# Mutational analysis of a minibinder against a Bacteroidota DUF5675 protein

The target was a DUF5675 domain-containing protein from Bacteroidota.

Target sequence: MELELTRTVKTNTSTIGELKINGVFECFILEDRDRGLKQSMTISELTELKVRTRTAIPSGRYEIVISFSQRFQKMLPLLLNVPAFEGIRIHPGNTDADTEGCLLPGKNKAPDMVTNSRVAFKTLFEKIQVAMQREKLFITIS

Starting binder sequence: GEREREREREMERIAYIFNRLFRRGLAREMDRFYERRMRRSGSRKRRRDLARMMRFYMRLFRRR

Computed backbone of the complex, before any changes:
């Protein structure tokens, strides 16, 4: 399963992108501010650009697994090997959380937020669970 | 803090292995891996979290 996140609306506060599954639009994604981080950068370069806990993760390609989140006390999608970041998940939420760089799905977009995040997440998580039975899951962020 | 980040990294490593075994249909291997991790866990909280992850994957096996 190939998830494709295209970052389209960028502000000083947040980034809203369009998520496609195998080329078909699925939902919007809210992230923290895009500060130009790229997966190919060194840890030193990423650390210099990553100011505080309000930075979107580096663009690039990441494998997704499902794991238990101690913070949320439930099983959630997890992005593996995100340089300079730990615990990057897809989870419901309307505003930037206390966690760095997480991906918040929504049915609709609004300035610096998404709406109906629980509904969007439920649909997406069901598709992830079905696909992981057959294949590796990857997200490409650009 | 640092304790939470260390637990998250450990759960990430375990989840990667569970996912790999699940895709290959290796339920018995997953059960053996789970039992080994349970024996090595010194914390009731870690054992509880590991058991929740194992239950999740076992439910997915039944749906295959």

All structures and binding outcomes described here are predictions, unsupported by any affinity measurement.

## 1. E12K+Y57R

In binder helix 1, E12 lay against target L78 and L80. In helix 3, Y57 hydrogen-bonded to the backbone of target I66 and touched target M132. With E12K+Y57R, the modelled interface deteriorated sharply, leaving the starting design as the incumbent. The variant could not be placed reliably. Lysine may have been repelled by nearby target R89, and arginine may have fitted the tyrosine site poorly, but the effects were not separated.

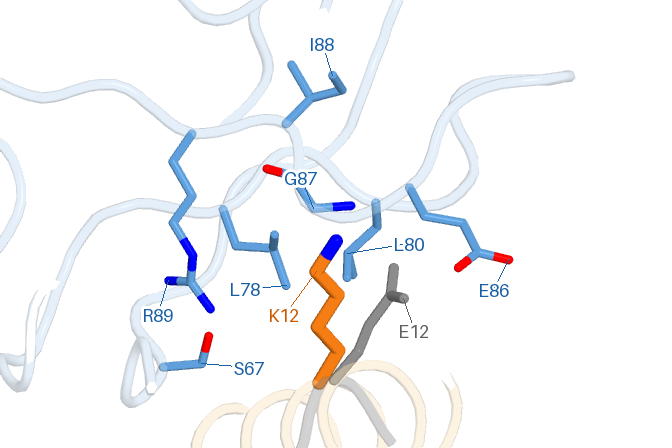
E12K overlaid on the earlier pose, with the old side chain gray, the new one orange and target residues, including L78, L80 and R89, blue. Throughout, dashed lines are the polar contacts of just the one model drawn; the discussion ignores those that don't recur across predictions.

## 2. Y16H+F22Y

This trial changed binder Y16, which rested on target L80, and binder F22, which met target M132 and Q133. The pair was predicted to diminish binding and was dropped. No dependable binding mode emerged. Both mutations increased polarity near hydrophobic target side chains, so either could have been responsible.

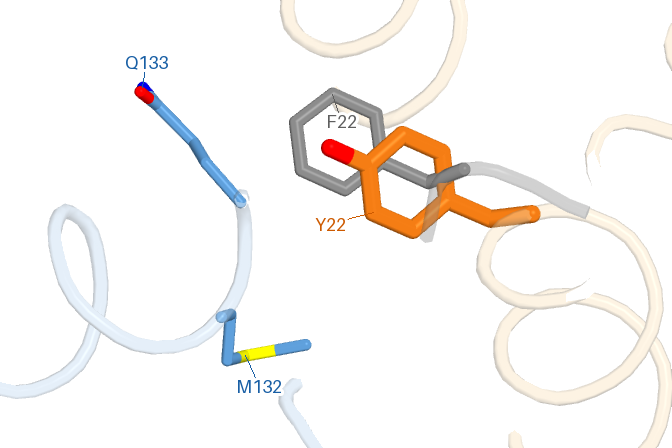
F22Y beside target M132 and Q133.

## 3. D49W+F56L

Binder D49 touched target F68 and hydrogen-bonded to target Q70, while binder F56 sat among target I66, M75, F125 and Q129. The modelled interface deteriorated under D49W+F56L, and the incumbent stood. The variant's placement was uncertain. Leucine may have underfilled the largely hydrophobic site of F56, or tryptophan may have been too bulky at position 49.

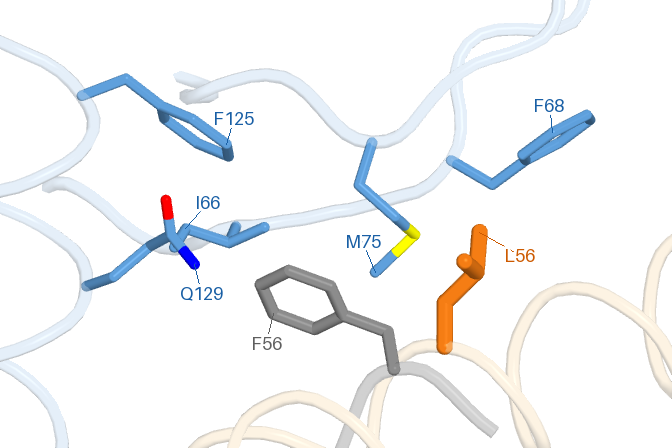
F56L among target I66, F68, M75, F125 and Q129.

## 4. D49Q

Binder D49, the neighbour of target F68 and Q70, was next changed alone to glutamine. The mutation was predicted to boost binding and entered the incumbent. Q49 preserved the aspartate's interactions and also packed against target Q70, which binder R7 ceased to do. A longer, neutral amide probably lay more comfortably beside the aromatic ring while still offering a hydrogen bond.

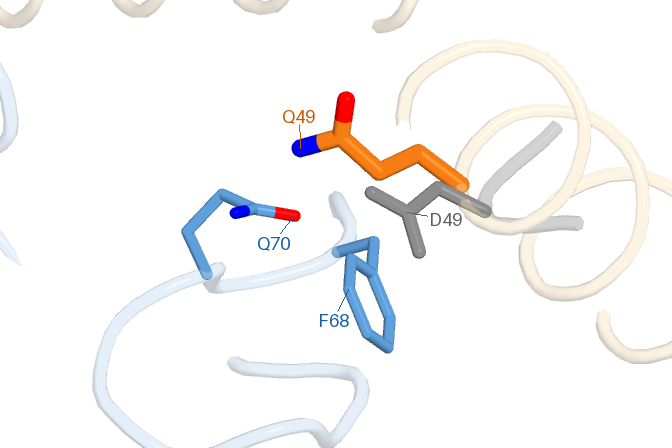
D49Q beside target F68 and Q70.

## 5. R9E+R23K

Binder R9 formed a salt bridge with target E86, and binder R23 lay along target R134, E135 and K136, close to the lysine's positive charge. R9E+R23K was predicted to diminish binding greatly and was discarded. No reliable complex was obtained. Charge reversal opposite target E86 seemed a likelier cause than the conservative R23K, although neither was tested alone.

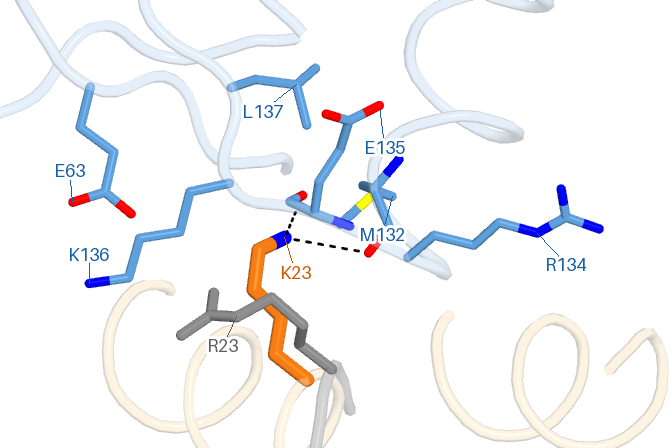
R23K near target R134, E135 and K136.

## 6. N19I+Y57L

Aliphatic residues replaced binder N19, which touched target V65, and binder Y57, which engaged target I66 and M132. The modelled interface deteriorated severely, and neither mutation was kept. The binder adopted no well-defined position. Leucine could not supply the tyrosine's hydrogen bond to the target backbone, a plausible cost, though N19I may also have contributed.

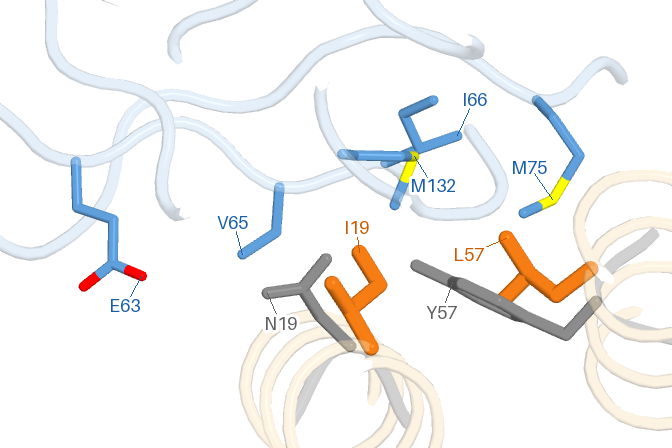
N19I+Y57L overlaid on the earlier pose, near target V65, I66 and M132.

## 7. R5K

Binder R5, which leaned on target E86, became lysine. Predicted binding was essentially unchanged, so the incumbent remained. K5 only grazed target E86, binder N19 gained contact with target M132, and binder Q49 lost its hydrogen bond to target Q70. These shifts may have cancelled out or mattered little.

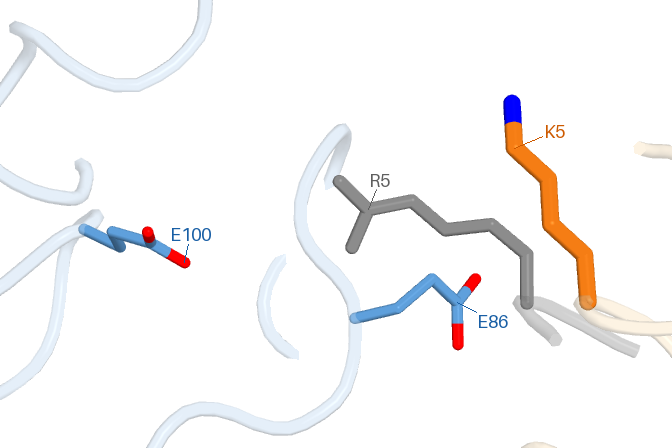
R5K with target E86 and E100.

## 8. L60I

Binder L60, in marginal contact with target Q129, M132 and Q133, was exchanged for its isomer. The modelled interface deteriorated, and leucine was retained. I60 packed against target Q129 and Q133, so the contacts offered no clear explanation. The lower helix propensity of β-branched isoleucine was one possibility.

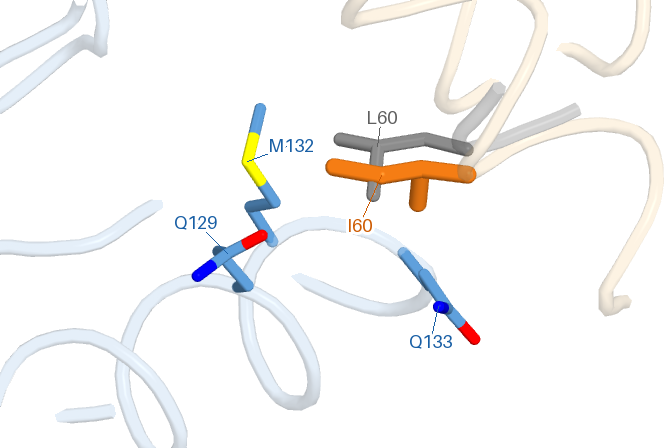
L60I beside target Q129, M132 and Q133.

## 9. E12N+R23L

In the incumbent, binder E12 touched target L78 and hydrogen-bonded to the backbone of target G87, while binder R23 still lay along target R134, E135 and K136. With E12N+R23L, the modelled interface improved markedly, and both mutations were carried forward.

N12 stayed against target L78 and hydrogen-bonded to target S67 and R89. L23 rested on target E135 and K136. Binder E8 gained a hydrogen bond to the backbone of target Q70, and binder R20 formed a salt bridge with target E63, though it also approached the like-charged target K136. Binder R5 and K45 lost contact with target E86 and Q70, respectively. The gain may have reflected asparagine's ability to both donate and accept hydrogen bonds, relief of repulsion at position 23, or both.

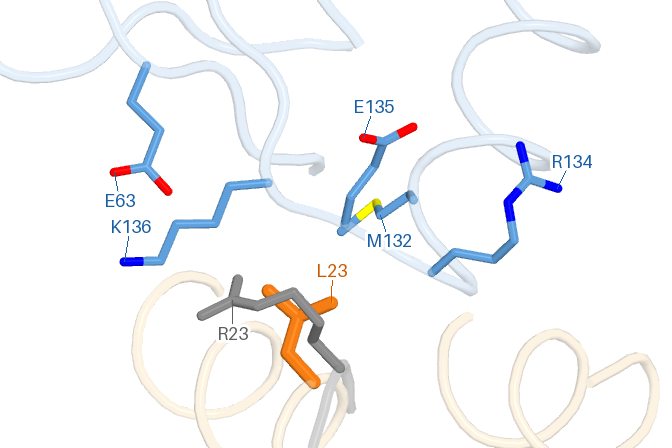
R23L near target E63, E135 and K136.

## 10. R7I+E8D

Binder R7 had no persistent partner, whereas binder E8 lay against target Q70, hydrogen-bonded to its backbone and formed a salt bridge with target R89. R7I+E8D was predicted to boost binding, giving a new incumbent. I7 made no lasting contact, D8 merely brushed target F68 and Q70, and binder L60 settled onto target M132. Given the polar interactions lost, the contacts did not readily explain the gain.

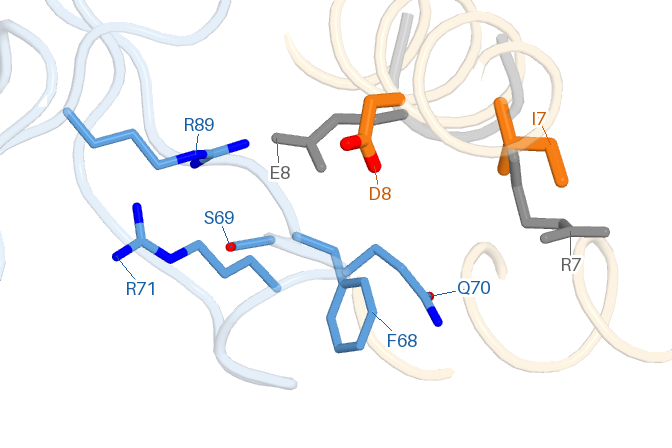
R7I+E8D near target F68, Q70 and R89.

## 11. R20P+F22R+R59K

Binder R20 paired with target E63 and touched target K136, binder F22 met target M132 and Q133, and binder R59 skimmed target Q129. The modelled interface deteriorated steeply with R20P+F22R+R59K, which was set aside. No trustworthy arrangement was found. Proline probably disturbed helix 1 as well as removing a salt bridge, and R22 would have put charge beside a methionine, but individual contributions were unresolved.

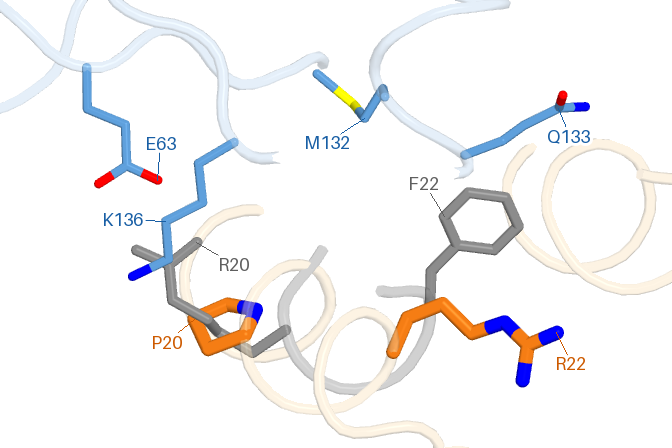
R20P+F22R with target E63, M132, Q133 and K136.

## 12. A15S+R59H

This trial altered binder A15, which sat against target S67, and binder R59, at the fringe of target Q129. The combination was predicted to diminish binding substantially and was not adopted. S15 still touched target S67, H59 had no stable partner, and binder F22 lost contact with target M132. These modest changes hardly accounted for so large an effect, although burying a serine hydroxyl may have been costly.

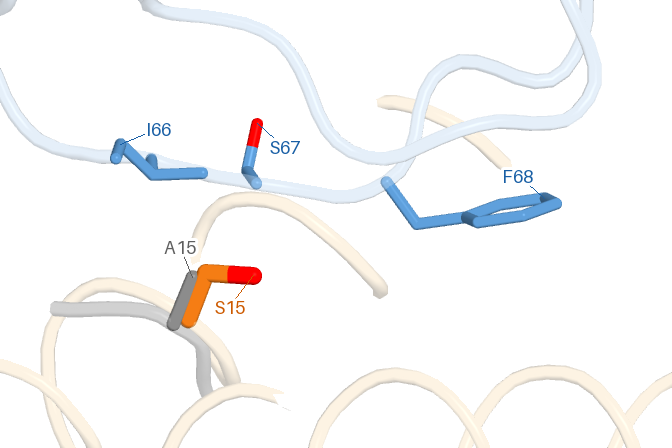
A15S beside target I66, S67 and F68.

## 13. R52T+Y57H

Binder R52 and Y57 hydrogen-bonded to the backbone of target Q73 and I66 and touched target F68 and M132, respectively. After R52T+Y57H, the modelled interface deteriorated, and the incumbent was kept. T52 retained only the contact with target F68, and H57 scarcely reached target I66 and M75. Binder I7 and D8 engaged target Q70, but binder F22 left target M132 and binder R63 lost a salt bridge with target E126. The new side chains were probably too short to bond to the target backbone.

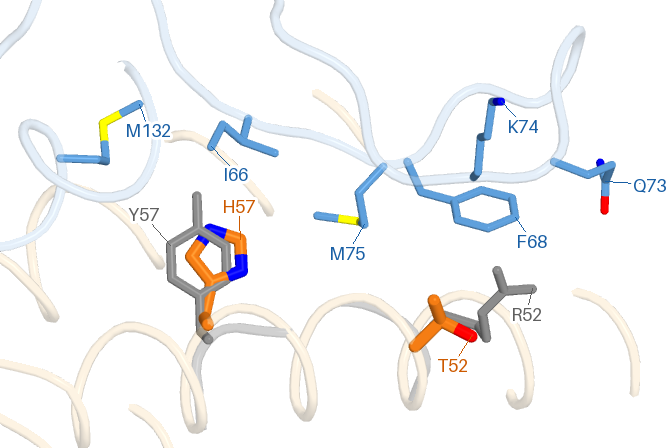
R52T+Y57H with target I66, F68, Q73, M75 and M132.

## 14. Y57W+R64L

Binder Y57, the partner of target I66 and M132, became tryptophan, and binder R64, which hydrogen-bonded to the backbone and side chain of target Q133, became leucine. Together they were predicted to diminish binding strongly and were rejected. The model gave no secure placement. The larger indole may not have matched the tyrosine's geometry, and leucine's side chain could form no hydrogen bonds.

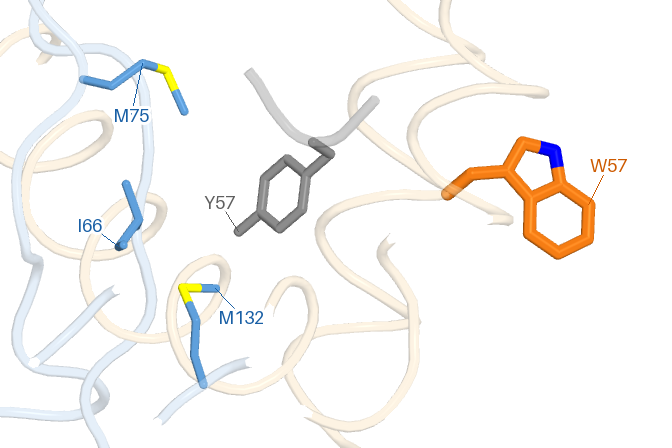
Y57W overlaid on the earlier pose, with target I66, M75 and M132.

## 15. D8E+M11L+Y16V

Binder D8 lightly touched target F68 and Q70, binder M11 had no consistent contact, and binder Y16 rested on target L80. The modelled interface improved with D8E+M11L+Y16V, and this variant became the incumbent. E8 recovered its packing and backbone hydrogen bond with target Q70 and its salt bridge with target R89. L11 reached target F68 and V16 stayed on target L80, although binder F22 lost target M132. The longer acid and the added hydrophobic contact may both have helped, but no mutation was isolated.

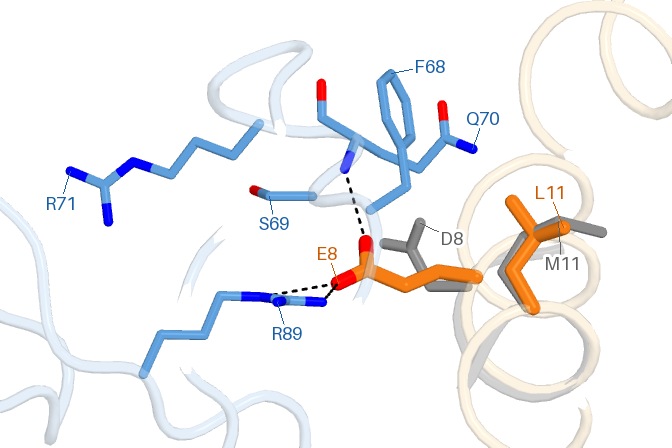
D8E+M11L near target F68, Q70 and R89.

## 16. E8K

Lysine replaced binder E8, which engaged target Q70 and R89. E8K was predicted to diminish binding, so glutamate stayed. K8 made only glancing contact with target Q70, the hydrogen bond and salt bridge disappeared, and binder L11 withdrew from target F68. Because aspartate had been tolerated without those bonds, repulsion from target R89 plausibly contributed.

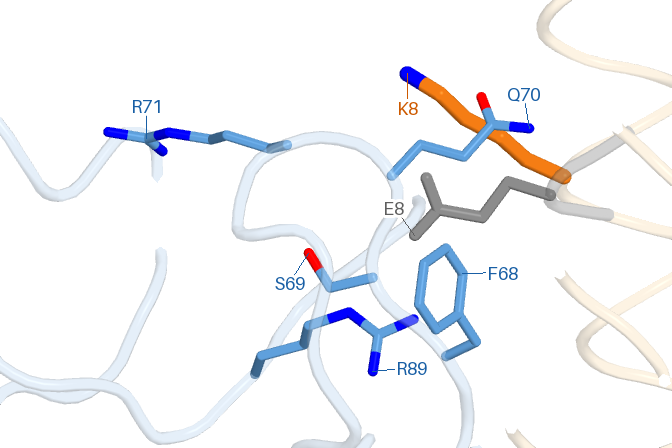
E8K near target F68, Q70 and R89.

## The resulting design and what the target favors

The best design came from trial 15 and carried R7I+M11L+E12N+Y16V+R23L+D49Q. Its interface was modelled with confidence and was greatly improved over the start.

Final binder sequence: GEREREIERELNRIAVIFNRLFLRGLAREMDRFYERRMRRSGSRKRRRQLARMMRFYMRLFRRR

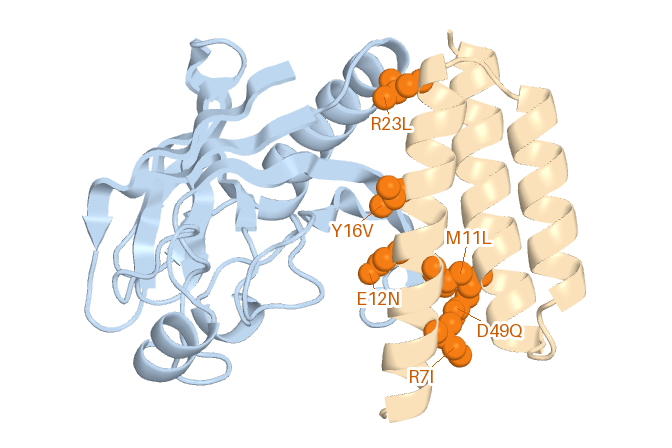
The final complex, with the target pale blue, the binder pale orange and side chains that differ from the start as orange spheres.

On binder helix 1, the predictions favored an acid at position 8 near target Q70 and R89, arginine at 9 opposite target E86, and a neutral amide at 12 between target S67 and R89. Nonpolar binder residues completed this face: L11 on target F68, the small A15 on target S67, V16 on target L80, F22 on target Q133 and L23 beside target K136. Binder R20 supplied a countercharge to target E63.

On helix 3, they favored glutamine at 49 beside target F68 and Q70, phenylalanine at 56 against target I66, M75 and F125, and leucine over isoleucine at 60. Binder R52 and Y57 had the reach to hydrogen-bond to the target backbone. Every variant lacking Y57 fared worse, although each carried another mutation.

The predictions argued against placing like charges opposite target E86 or R89, putting proline within helix 1, adding polarity at binder positions 15 and 22, and shortening the helix 3 side chains that reached the target backbone. Only the preferences at binder positions 8, 49 and 60 rested on single mutations; the others were inferred from combined changes.